# Self-Test: Binder Replacements Against Ribosome-Binding Factor A

The target is ribosome-binding factor A from Myxococcia; the sequence shown may be one domain of it. All structures and binding outcomes here come from computer prediction, not from laboratory measurement.

Target sequence: MPAQRPERVSRQILQEVSTMVECDLADPRLEPVTFTGARMSPDLRVAWIYYSRMPAAGSDGQNSDAEIEECERALARAAGLLKREVGKRLRLRYVPDLRFRYDDSLERADRIAKLLEDDE

Starting binder, the first template: HRRARREKRKYFLRLLNLLVYLAAYEMLGRREKVEEIERDIEELVERVPEFRGYVEYEIRRLRAQQ

A model of the two together, with the target as the first chain:
Amino acid sequence: MPAQRPERVSRQILQEVSTMVECDLADPRLEPVTFTGARMSPDLRVAWIYYSRMPAAGSDGQNSDAEIEECERALARAAGLLKREVGKRLRLRYVPDLRFRYDDSLERADRIAKLLEDDE
Amino acid sequence: HRRARREKRKYFLRLLNLLVYLAAYEMLGRREKVEEIERDIEELVERVPEFRGYVEYEIRRLRAQQ
């Protein structure tokens, strides 16, 4: 069996988690969550899954720290179930722990700017 | 109902990417690209008006880092 590449595994995990949170979980705290990316730790024991939060209708459009913390707590409560289901669906021999981090757009912009310089 | 919410989530993901590229092109001084992305963001907000507050807040935040 060929070794799975970490980038491919992280993309597969992202896709399955996105599907499960959108379609299978009934937690209303997760409704505004949108997953933006995933990355494997160097030792392949952790999958970092990045997310953002859709603003509520009628709000000022800003995500408060409390709203982000609520999403993170709900994701943490679901992490065990999501890990188990990911392992089943992808048939992974070793299933990484799932950890969630809010996507900081400023950090992403710095990385994208460097990539865009290379496209000159 | 669920279809509409899923579609809105797709627009939000696209919006997030547009905002990241807006900031990146501003860092590089690529004004023509910035203007193109601003038009794309406005078109998206016209389709999903509830994102307007978020867009205005995020653009202000991203530009404050300059």

## Arg5→Gln + Phe12→Leu + Leu16→Tyr + Arg61→Ala

Consider Arg5→Gln + Phe12→Leu + Leu16→Tyr + Arg61→Ala. Does it raise, lower, or preserve binding to the target?

Prediction: Lowers it, by a wide margin. In the template, binder Arg5 pairs with target Glu31, Phe12 covers Thr34, Ser52, Arg53, Met54 and Pro55, Leu16 touches Ser52, and Arg61 reaches Ser105 and Leu106. The model finds no dependable placement for the new design, so its contacts can't be read. Leucine is smaller than phenylalanine and has no ring, which may leave the Met54 region poorly covered, but the four replacements aren't separated. The template stays.

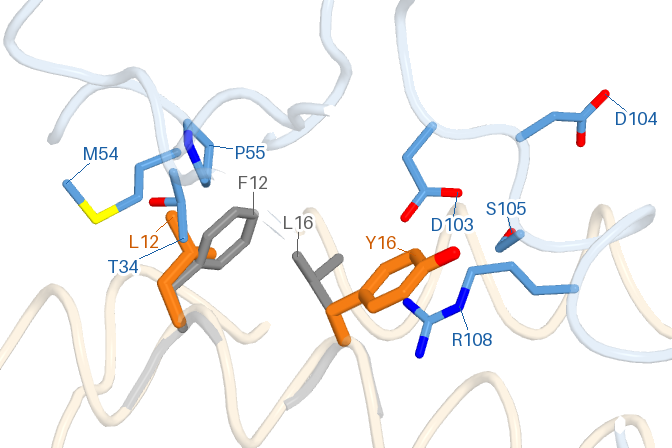
Close-up of Phe12→Leu and Leu16→Tyr near target Thr34, Met54, Pro55, Asp103, Asp104, Ser105 and Arg108, with the old side chains gray, the new ones orange and the target blue, the variant laid onto the earlier design's pose. Throughout, dashed lines are the polar contacts of just the one model drawn; the text goes by what most predictions agree on, which may be fewer bonds.

## Arg9→Tyr + Phe12→Met + Tyr25→Leu

How does Arg9→Tyr + Phe12→Met + Tyr25→Leu look for binding?

Prediction: Poor; binding deteriorates severely. Binder Arg9 forms a salt bridge with target Glu22, hydrogen-bonds to the backbone of Glu31 and Val33, and touches Thr34 and Met54. Phe12 lies over the Met54 and Pro55 region, and Tyr25 rests on Leu116. No trustworthy bound arrangement emerges with the replacements. Tyrosine lacks arginine's positive charge, so losing the attraction to Glu22 is one likely factor among three changes. The template is unchanged.

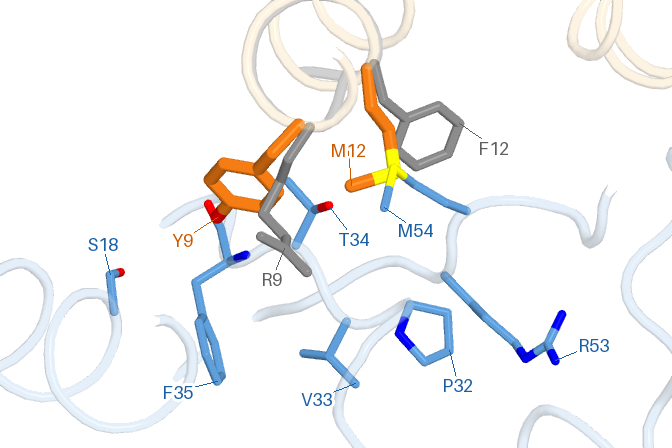
Close-up of Arg9→Tyr and Phe12→Met near target Ser18, Pro32, Val33, Thr34, Phe35, Arg53 and Met54, the variant laid onto the earlier design's pose.

## Arg5→Met + Leu16→Phe + Val20→Ala + Tyr54→His

Say we engineered Arg5→Met + Leu16→Phe + Val20→Ala + Tyr54→His into the binder. Gain, loss, or no real change in binding?

Prediction: Gain. Met5 gives up the salt bridge to target Glu31 and only grazes Glu31 and Met54. Phe16, however, expands one contact with Ser52 into a group that adds Thr36, Asp103, Asp104, Ser105 and Arg108. Ala20 keeps Ser105 but drops Arg108, Ala109 and Ile112. His54 still touches Pro55 and Gly61, and now hydrogen-bonds to the backbone of Gly61. Phenylalanine's larger surface probably helps, though the gain belongs to the set. All four replacements enter the template.

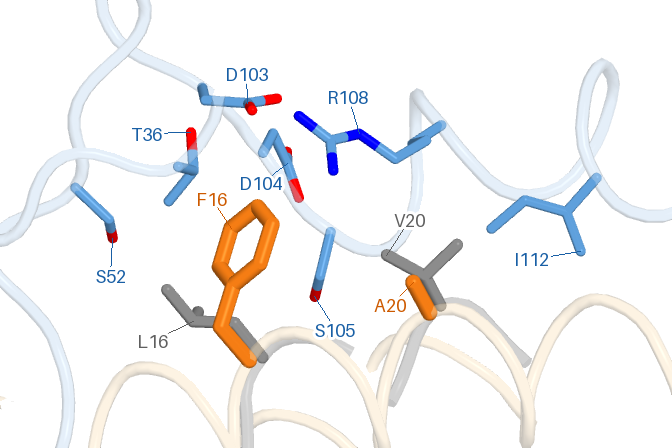
Close-up of Leu16→Phe and Val20→Ala near target Thr36, Ser52, Asp103, Asp104, Ser105, Arg108 and Ile112.

## Arg6→Ala + Arg9→Ile + Ala24→Lys + Phe51→Tyr

Consider Arg6→Ala + Arg9→Ile + Ala24→Lys + Phe51→Tyr. Does it raise, lower, or preserve binding to the target?

Prediction: Lowers it, drastically. Binder Arg6 pairs with target Glu22, Arg9 hydrogen-bonds to the backbone of Glu31, Ala24 nestles against Ala109, Ile112 and Ala113, and Phe51 touches Met54. The replacements leave no interface the model can place with confidence. A long, charged lysine probably suits the small, nonpolar surroundings of position 24 badly, but the other changes may matter as much. The template is retained.

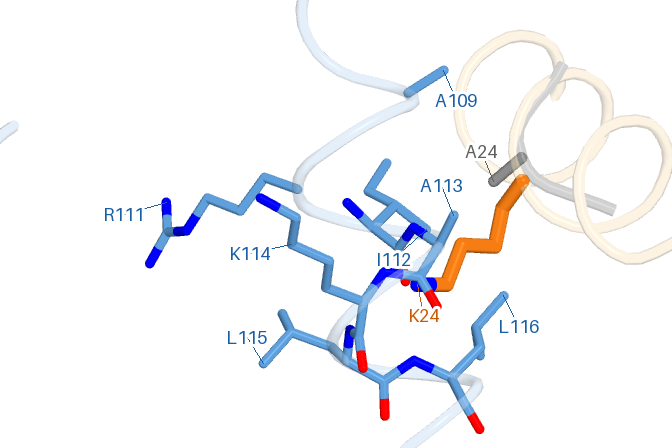
Close-up of Ala24→Lys near target Ala109, Arg111, Ile112, Ala113, Lys114, Leu115 and Leu116, the variant laid onto the earlier design's pose.

## Asn17→Trp + Gly53→Lys

How does Asn17→Trp + Gly53→Lys look for binding?

Prediction: Promising: binding improves. Asn17 has only a marginal contact with target Arg108, whereas Trp17 covers both Arg108 and Ile112. Gly53 sits lightly by Asp60 and Gly61; Lys53 makes firmer contact with Asp60. Elsewhere, Arg9 regains a salt bridge with Glu22. Tryptophan's broad aromatic surface plausibly contributes, although the pair is never split. Both replacements join the template.

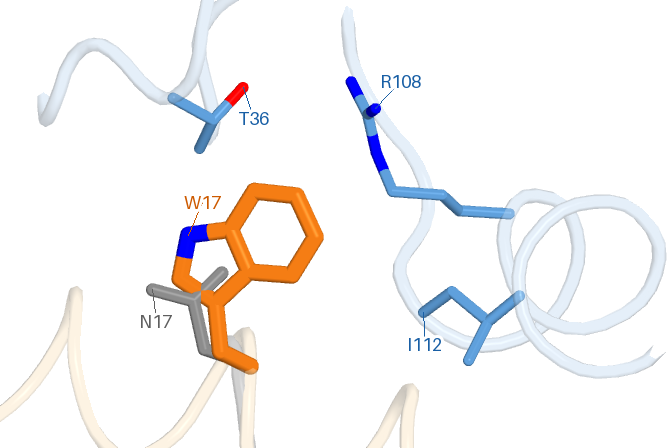
Close-up of Asn17→Trp near target Thr36, Arg108 and Ile112.

## Met5→Leu + Arg6→Ser + Ala20→Leu

Say we engineered Met5→Leu + Arg6→Ser + Ala20→Leu into the binder. Gain, loss, or no real change in binding?

Prediction: Loss, and a large one. Met5 rests on target Glu31, Arg6 pairs with Glu22, and Ala20 touches Ser105. With the replacements, the modelled complex is too uncertain to show what the new side chains meet. Serine carries no charge to attract Glu22, a probable weakness, but the bulkier Leu20 and the change at position 5 remain possible causes. The template stands.

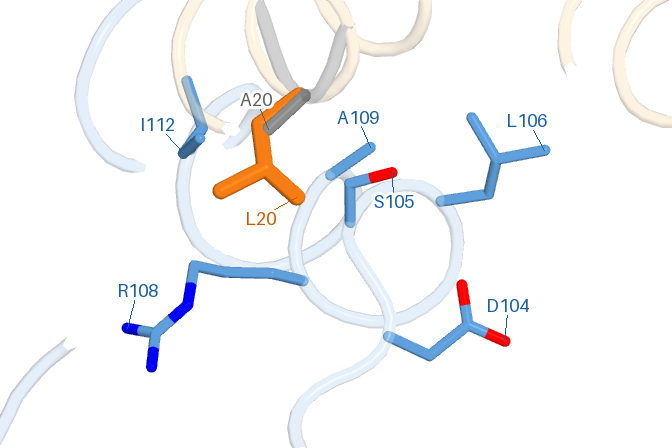
Close-up of Ala20→Leu near target Asp104, Ser105, Leu106, Arg108, Ala109 and Ile112, the variant laid onto the earlier design's pose.

## Arg2→Glu + Leu28→Phe

Consider Arg2→Glu + Leu28→Phe. Does it raise, lower, or preserve binding to the target?

Prediction: Lowers it, very substantially. Binder Arg2 hydrogen-bonds to the backbone of target Glu22 and Cys23, while Leu28 fits against Ala113, Leu116 and Glu117. Neither new contact can be assigned, because the predicted pose is unreliable. Glu2 would bring negative charge towards target Glu22, so repulsion is a reasonable suspicion; Phe28's share is unknown. The template carries on as before.

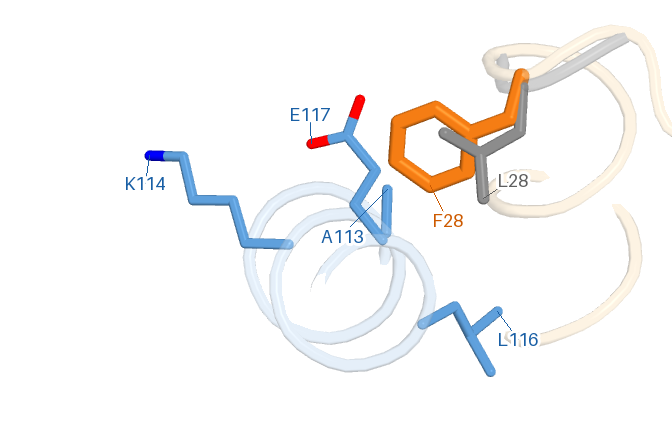
Close-up of Leu28→Phe near target Ala113, Lys114, Leu116 and Glu117, the variant laid onto the earlier design's pose.

## Phe12→Leu + Phe16→Met

How does Phe12→Leu + Phe16→Met look for binding?

Prediction: Poor; binding falls steeply. Phe12 covers target Arg53, Met54 and Pro55, and Phe16 spans Thr36, Ser52, Asp103, Asp104 and Ser105. The model no longer settles on a credible complex. Both replacements remain nonpolar but remove an aromatic ring, suggesting that greasy character alone isn't enough here. Which ring matters more is unresolved. The template keeps both phenylalanines.

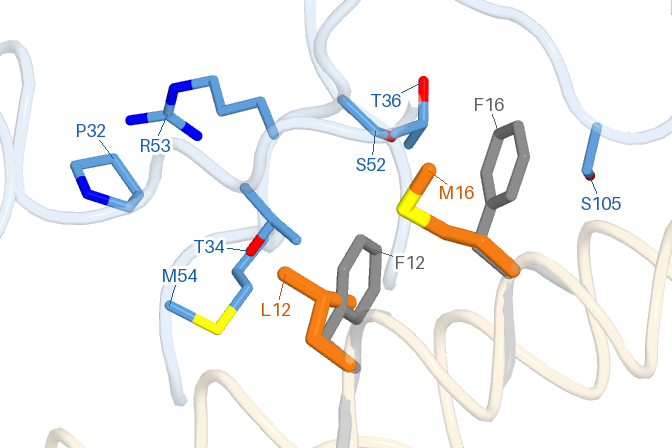
Close-up of Phe12→Leu and Phe16→Met near target Pro32, Thr34, Thr36, Ser52, Arg53, Met54 and Ser105, the variant laid onto the earlier design's pose.

## Phe12→Tyr + Ala24→Phe + Met27→Leu + Leu62→Gln

Say we engineered Phe12→Tyr + Ala24→Phe + Met27→Leu + Leu62→Gln into the binder. Gain, loss, or no real change in binding?

Prediction: Loss, again a large one. In the template, Phe12 touches target Arg53, Met54 and Pro55; Ala24 meets Ala109, Ile112 and Ala113; Met27 meets Ala109 and Asp110; and Leu62 rests on Leu106. The altered binder has no clear predicted seat on the target. Polar glutamine is probably a weaker partner for Leu106 than leucine, but four simultaneous changes prevent a firm assignment. The template remains in place.

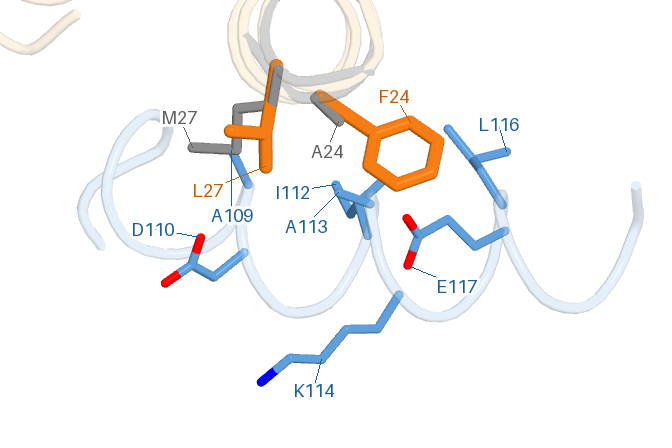
Close-up of Ala24→Phe and Met27→Leu near target Ala109, Asp110, Ile112, Ala113, Lys114, Leu116 and Glu117, the variant laid onto the earlier design's pose.

## Lys8→Ala + Ala23→Met + Arg61→Gln

Consider Lys8→Ala + Ala23→Met + Arg61→Gln. Does it raise, lower, or preserve binding to the target?

Prediction: Lowers it, to a great extent. Binder Lys8 lies on target Met54, Ala23 only skims Leu106 and Ala109, and Arg61 combines a salt bridge to Asp104 with contact on Leu106. No new interface is predicted clearly enough to compare. Gln61 is uncharged and can't keep that salt bridge, a likely but unisolated cost. The template is kept.

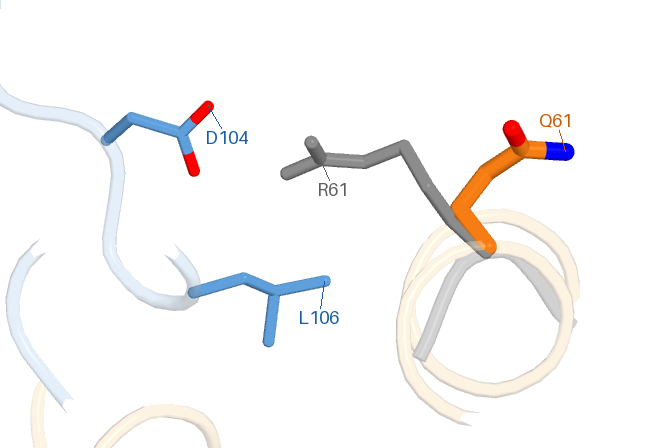
Close-up of Arg61→Gln near target Asp104 and Leu106, the variant laid onto the earlier design's pose.

## Tyr21→Leu + Leu28→Lys + Lys53→Glu + Tyr57→Asn

How does Tyr21→Leu + Leu28→Lys + Lys53→Glu + Tyr57→Asn look for binding?

Prediction: Poor; binding collapses in the model. Tyr21 touches target Ile112 and Leu116, Leu28 meets Ala113, Leu116 and Glu117, Lys53 lies by Asp60, and Tyr57 contacts and hydrogen-bonds with Gln62. The replacements yield no convincing docked structure. Glu53 would set negative charge near negative Asp60, a plausible penalty, though any of the four could contribute. The template doesn't change.

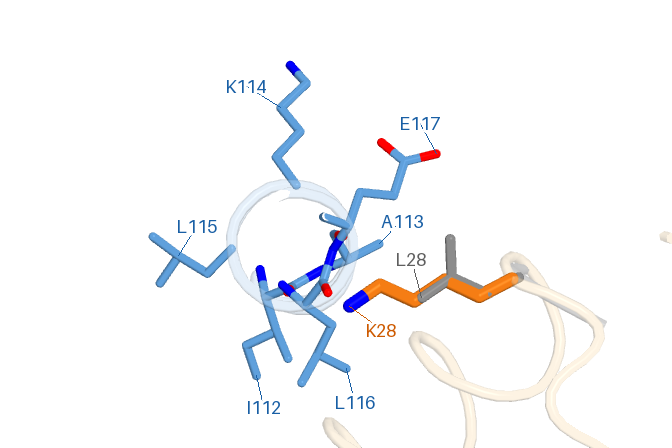
Close-up of Leu28→Lys near target Ile112, Ala113, Lys114, Leu115, Leu116 and Glu117, the variant laid onto the earlier design's pose.

## Phe16→Leu + Met27→Asp

Say we engineered Phe16→Leu + Met27→Asp into the binder. Gain, loss, or no real change in binding?

Prediction: Loss. Here the new contacts are visible. Leu16 touches only target Arg108, where Phe16 reaches Thr36, Ser52, Asp103, Asp104 and Ser105. Asp27 has no lasting contact, whereas Met27 meets Ala109 and Asp110. Arg2 also loses its contacts with Cys23. The smaller Leu16 probably covers less of the target, but Asp27 shares the blame. Neither replacement is adopted.

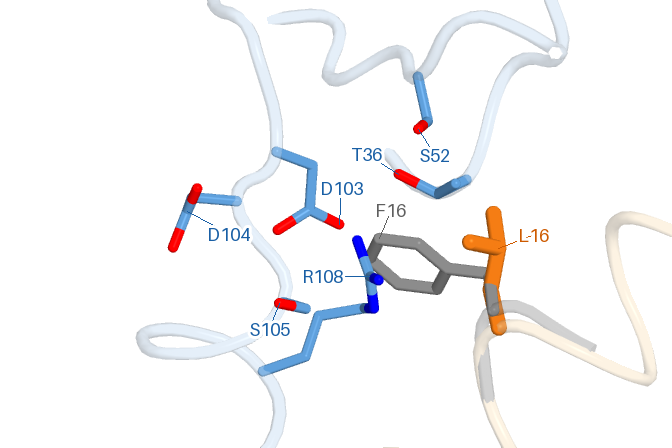
Close-up of Phe16→Leu near target Thr36, Ser52, Asp103, Asp104, Ser105 and Arg108.

## His1→Asn + Glu58→Gln + Leu62→Ile

Consider His1→Asn + Glu58→Gln + Leu62→Ile. Does it raise, lower, or preserve binding to the target?

Prediction: Raises it. Position 1 has no steady target contact before or after. Glu58 sits near like-charged target Asp104; neutral Gln58 removes that clash and lightly meets Ser105. Ile62 preserves the contact with Leu106. Some contacts elsewhere disappear, including Tyr57's hydrogen bond to Gln62. Relief of charge repulsion is a sensible explanation, but not an isolated one. All three replacements pass into the template.

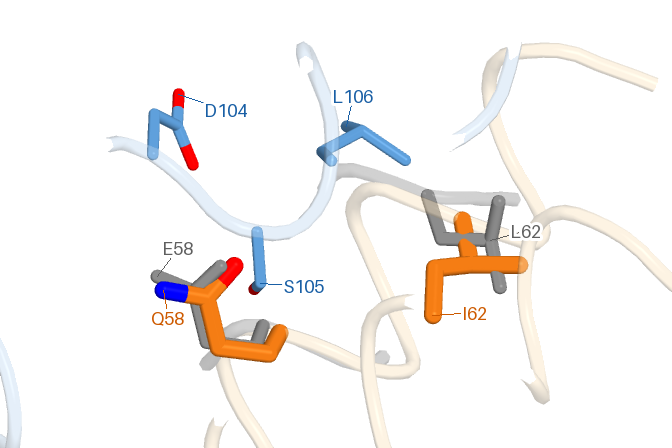
Close-up of Glu58→Gln and Leu62→Ile near target Asp104, Ser105 and Leu106.

## Arg2→Lys + Phe12→Gln + Ala23→Leu

How does Arg2→Lys + Phe12→Gln + Ala23→Leu look for binding?

Prediction: Poor; binding drops heavily. Arg2 hydrogen-bonds to the backbone of target Cys23, Phe12 covers Arg53, Met54 and Pro55, and Ala23 brushes Ala109. The model can't position the changed binder securely. Gln12 swaps an aromatic surface for a polar side chain, probably a poor match for Met54 and Pro55, though its effect isn't separated from the others. The template holds.

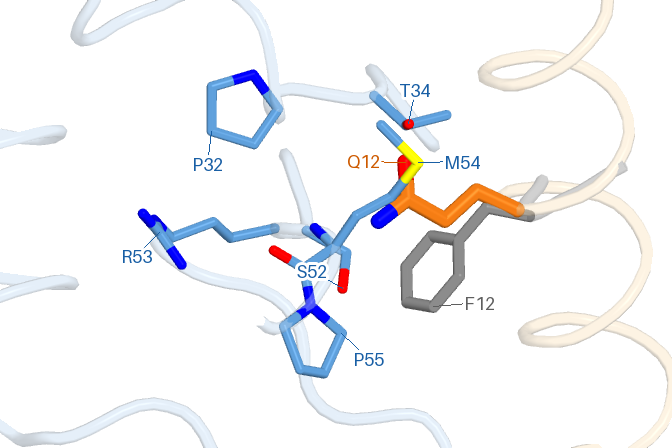
Close-up of Phe12→Gln near target Pro32, Thr34, Ser52, Arg53, Met54 and Pro55, the variant laid onto the earlier design's pose.

## Tyr21→Ala + Ala24→Pro + Arg30→Asn + Phe51→Tyr

Say we engineered Tyr21→Ala + Ala24→Pro + Arg30→Asn + Phe51→Tyr into the binder. Gain, loss, or no real change in binding?

Prediction: Loss, on a large scale. Ala21 no longer reaches target Ile112, and Asn30 loses Arg30's salt bridge with Glu120. Tyr51 makes only faint contact with Met54. Pro24 still touches Ile112 and Ala113 and adds Leu116, but loses Ala109. Alanine's small size likely explains the missing contact at position 21; how much each change costs is unclear. The template is left alone.

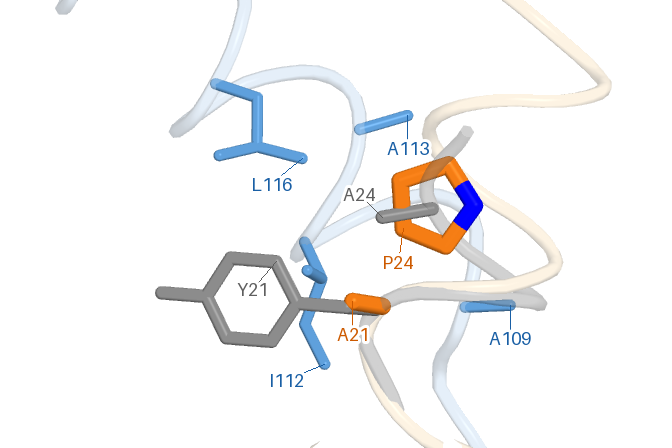
Close-up of Ala24→Pro and Tyr21→Ala near target Ala109, Ile112, Ala113 and Leu116.

## Ala24→Gly + Leu28→Pro + Arg61→Met

Consider Ala24→Gly + Leu28→Pro + Arg61→Met. Does it raise, lower, or preserve binding to the target?

Prediction: Lowers it, profoundly. Ala24 meets target Ala109, Ile112 and Ala113; Leu28 meets Ala113, Leu116 and Glu117; Arg61 pairs with Asp104 and touches Leu106. The new binder's pose is too doubtful to interpret. Met61 is nonpolar and can't replace arginine's charge, one probable loss alongside two changes in helix 1. The template persists.

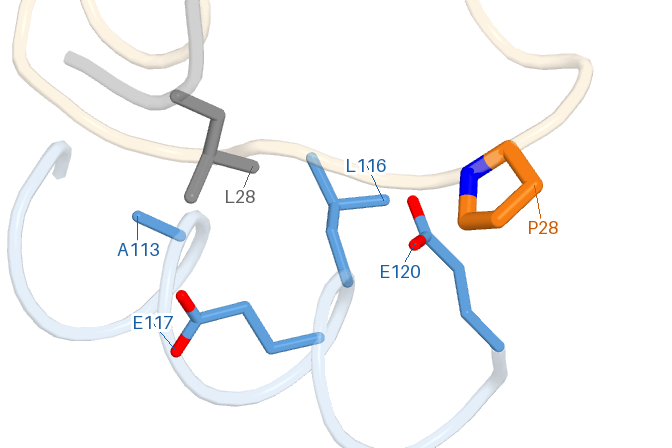
Close-up of Leu28→Pro near target Ala113, Leu116, Glu117 and Glu120, the variant laid onto the earlier design's pose.

## Trp17→Glu + Ala20→Phe + His54→Ile

How does Trp17→Glu + Ala20→Phe + His54→Ile look for binding?

Prediction: Poor; binding weakens greatly. Glu17 has no steady contact, while Trp17 covers target Thr36, Arg108 and Ile112. Phe20 still touches Ser105. Ile54 keeps Pro55 but loses Gly61, including the hydrogen bond to its backbone. Replacing a large aromatic side chain with a smaller charged one probably sacrifices useful surface at position 17, but the three effects are combined. The template retains Trp17, Ala20 and His54.

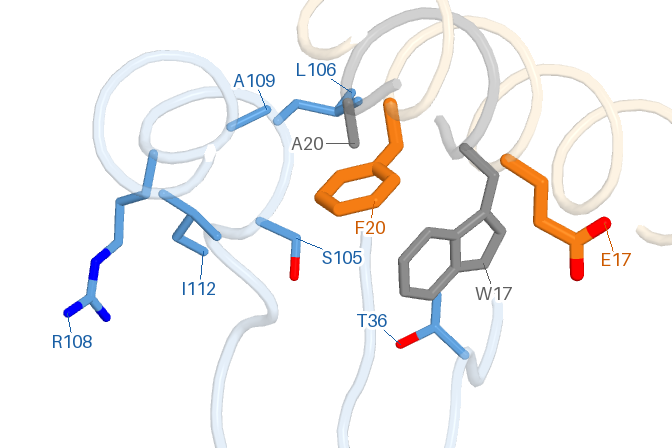
Close-up of Ala20→Phe and Trp17→Glu near target Thr36, Ser105, Leu106, Arg108, Ala109 and Ile112.

## Phe12→Tyr + Ala24→Ile + Phe51→Met

Say we engineered Phe12→Tyr + Ala24→Ile + Phe51→Met into the binder. Gain, loss, or no real change in binding?

Prediction: Loss, with a severe drop. Phe12 covers target Arg53, Met54 and Pro55, Ala24 meets Ala109, Ile112 and Ala113, and Phe51 touches Met54. No firm binding arrangement is modelled after replacement. Ile24 is bulkier than alanine and may crowd its neighbours, but the contacts can't confirm this or separate the three changes. The template survives intact.

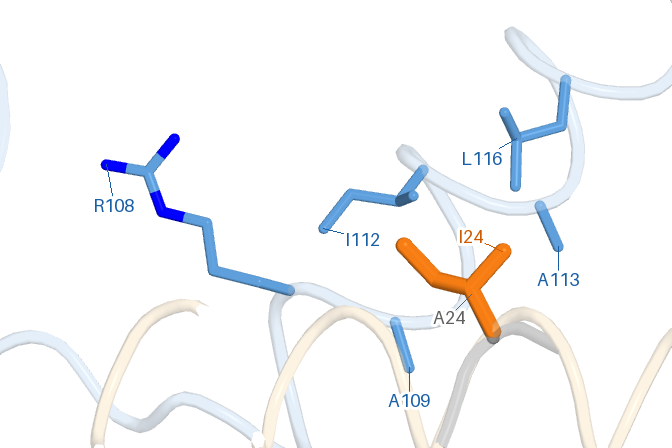
Close-up of Ala24→Ile near target Arg108, Ala109, Ile112, Ala113 and Leu116, the variant laid onto the earlier design's pose.

## The Final Design and What This Target Wants

The best design is the template formed by His1→Asn + Glu58→Gln + Leu62→Ile on top of the earlier accepted replacements. It is predicted to bind far better than the starting binder.

Final binder sequence: NRRAMREKRKYFLRLFWLLAYLAAYEMLGRREKVEEIERDIEELVERVPEFRKHVEYQIRRIRAQQ

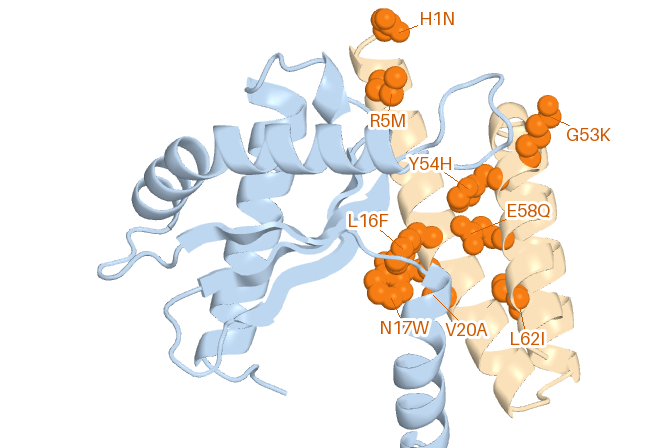
The whole final complex, with the target pale blue, the binder pale orange, and the side chains that differ from the start shown as orange spheres.

The predictions favor a helix 1 with aromatic side chains at positions 12, 16 and 17, covering the target from Thr36 and Ser52 through Met54 and Pro55 to Arg108 and Ile112. Phenylalanine is the best choice seen at 12 and 16; tyrosine at either place appears only in losing combinations. Farther along, keep alanine at 20 and 24, and leucine at 28, beside the target's Ser105 to Glu117 stretch. Larger side chains at 20 and 24 fare badly, as do glycine and proline at 24, always in company with other changes.

Charge should complement the target. Arginines at 6, 9 and 61 suit its acidic residues, Lys53 suits Asp60, and neutral Gln58 avoids repulsion from Asp104. Not every salt bridge is essential: Met5 replaces Arg5 within an improved set. Keep a nonpolar residue at 62 for Leu106, and His54 for Gly61. Avoid negative charge at 2, 27 and 53, while remembering that no replacement here was tested alone, so each lesson is a guide rather than proof.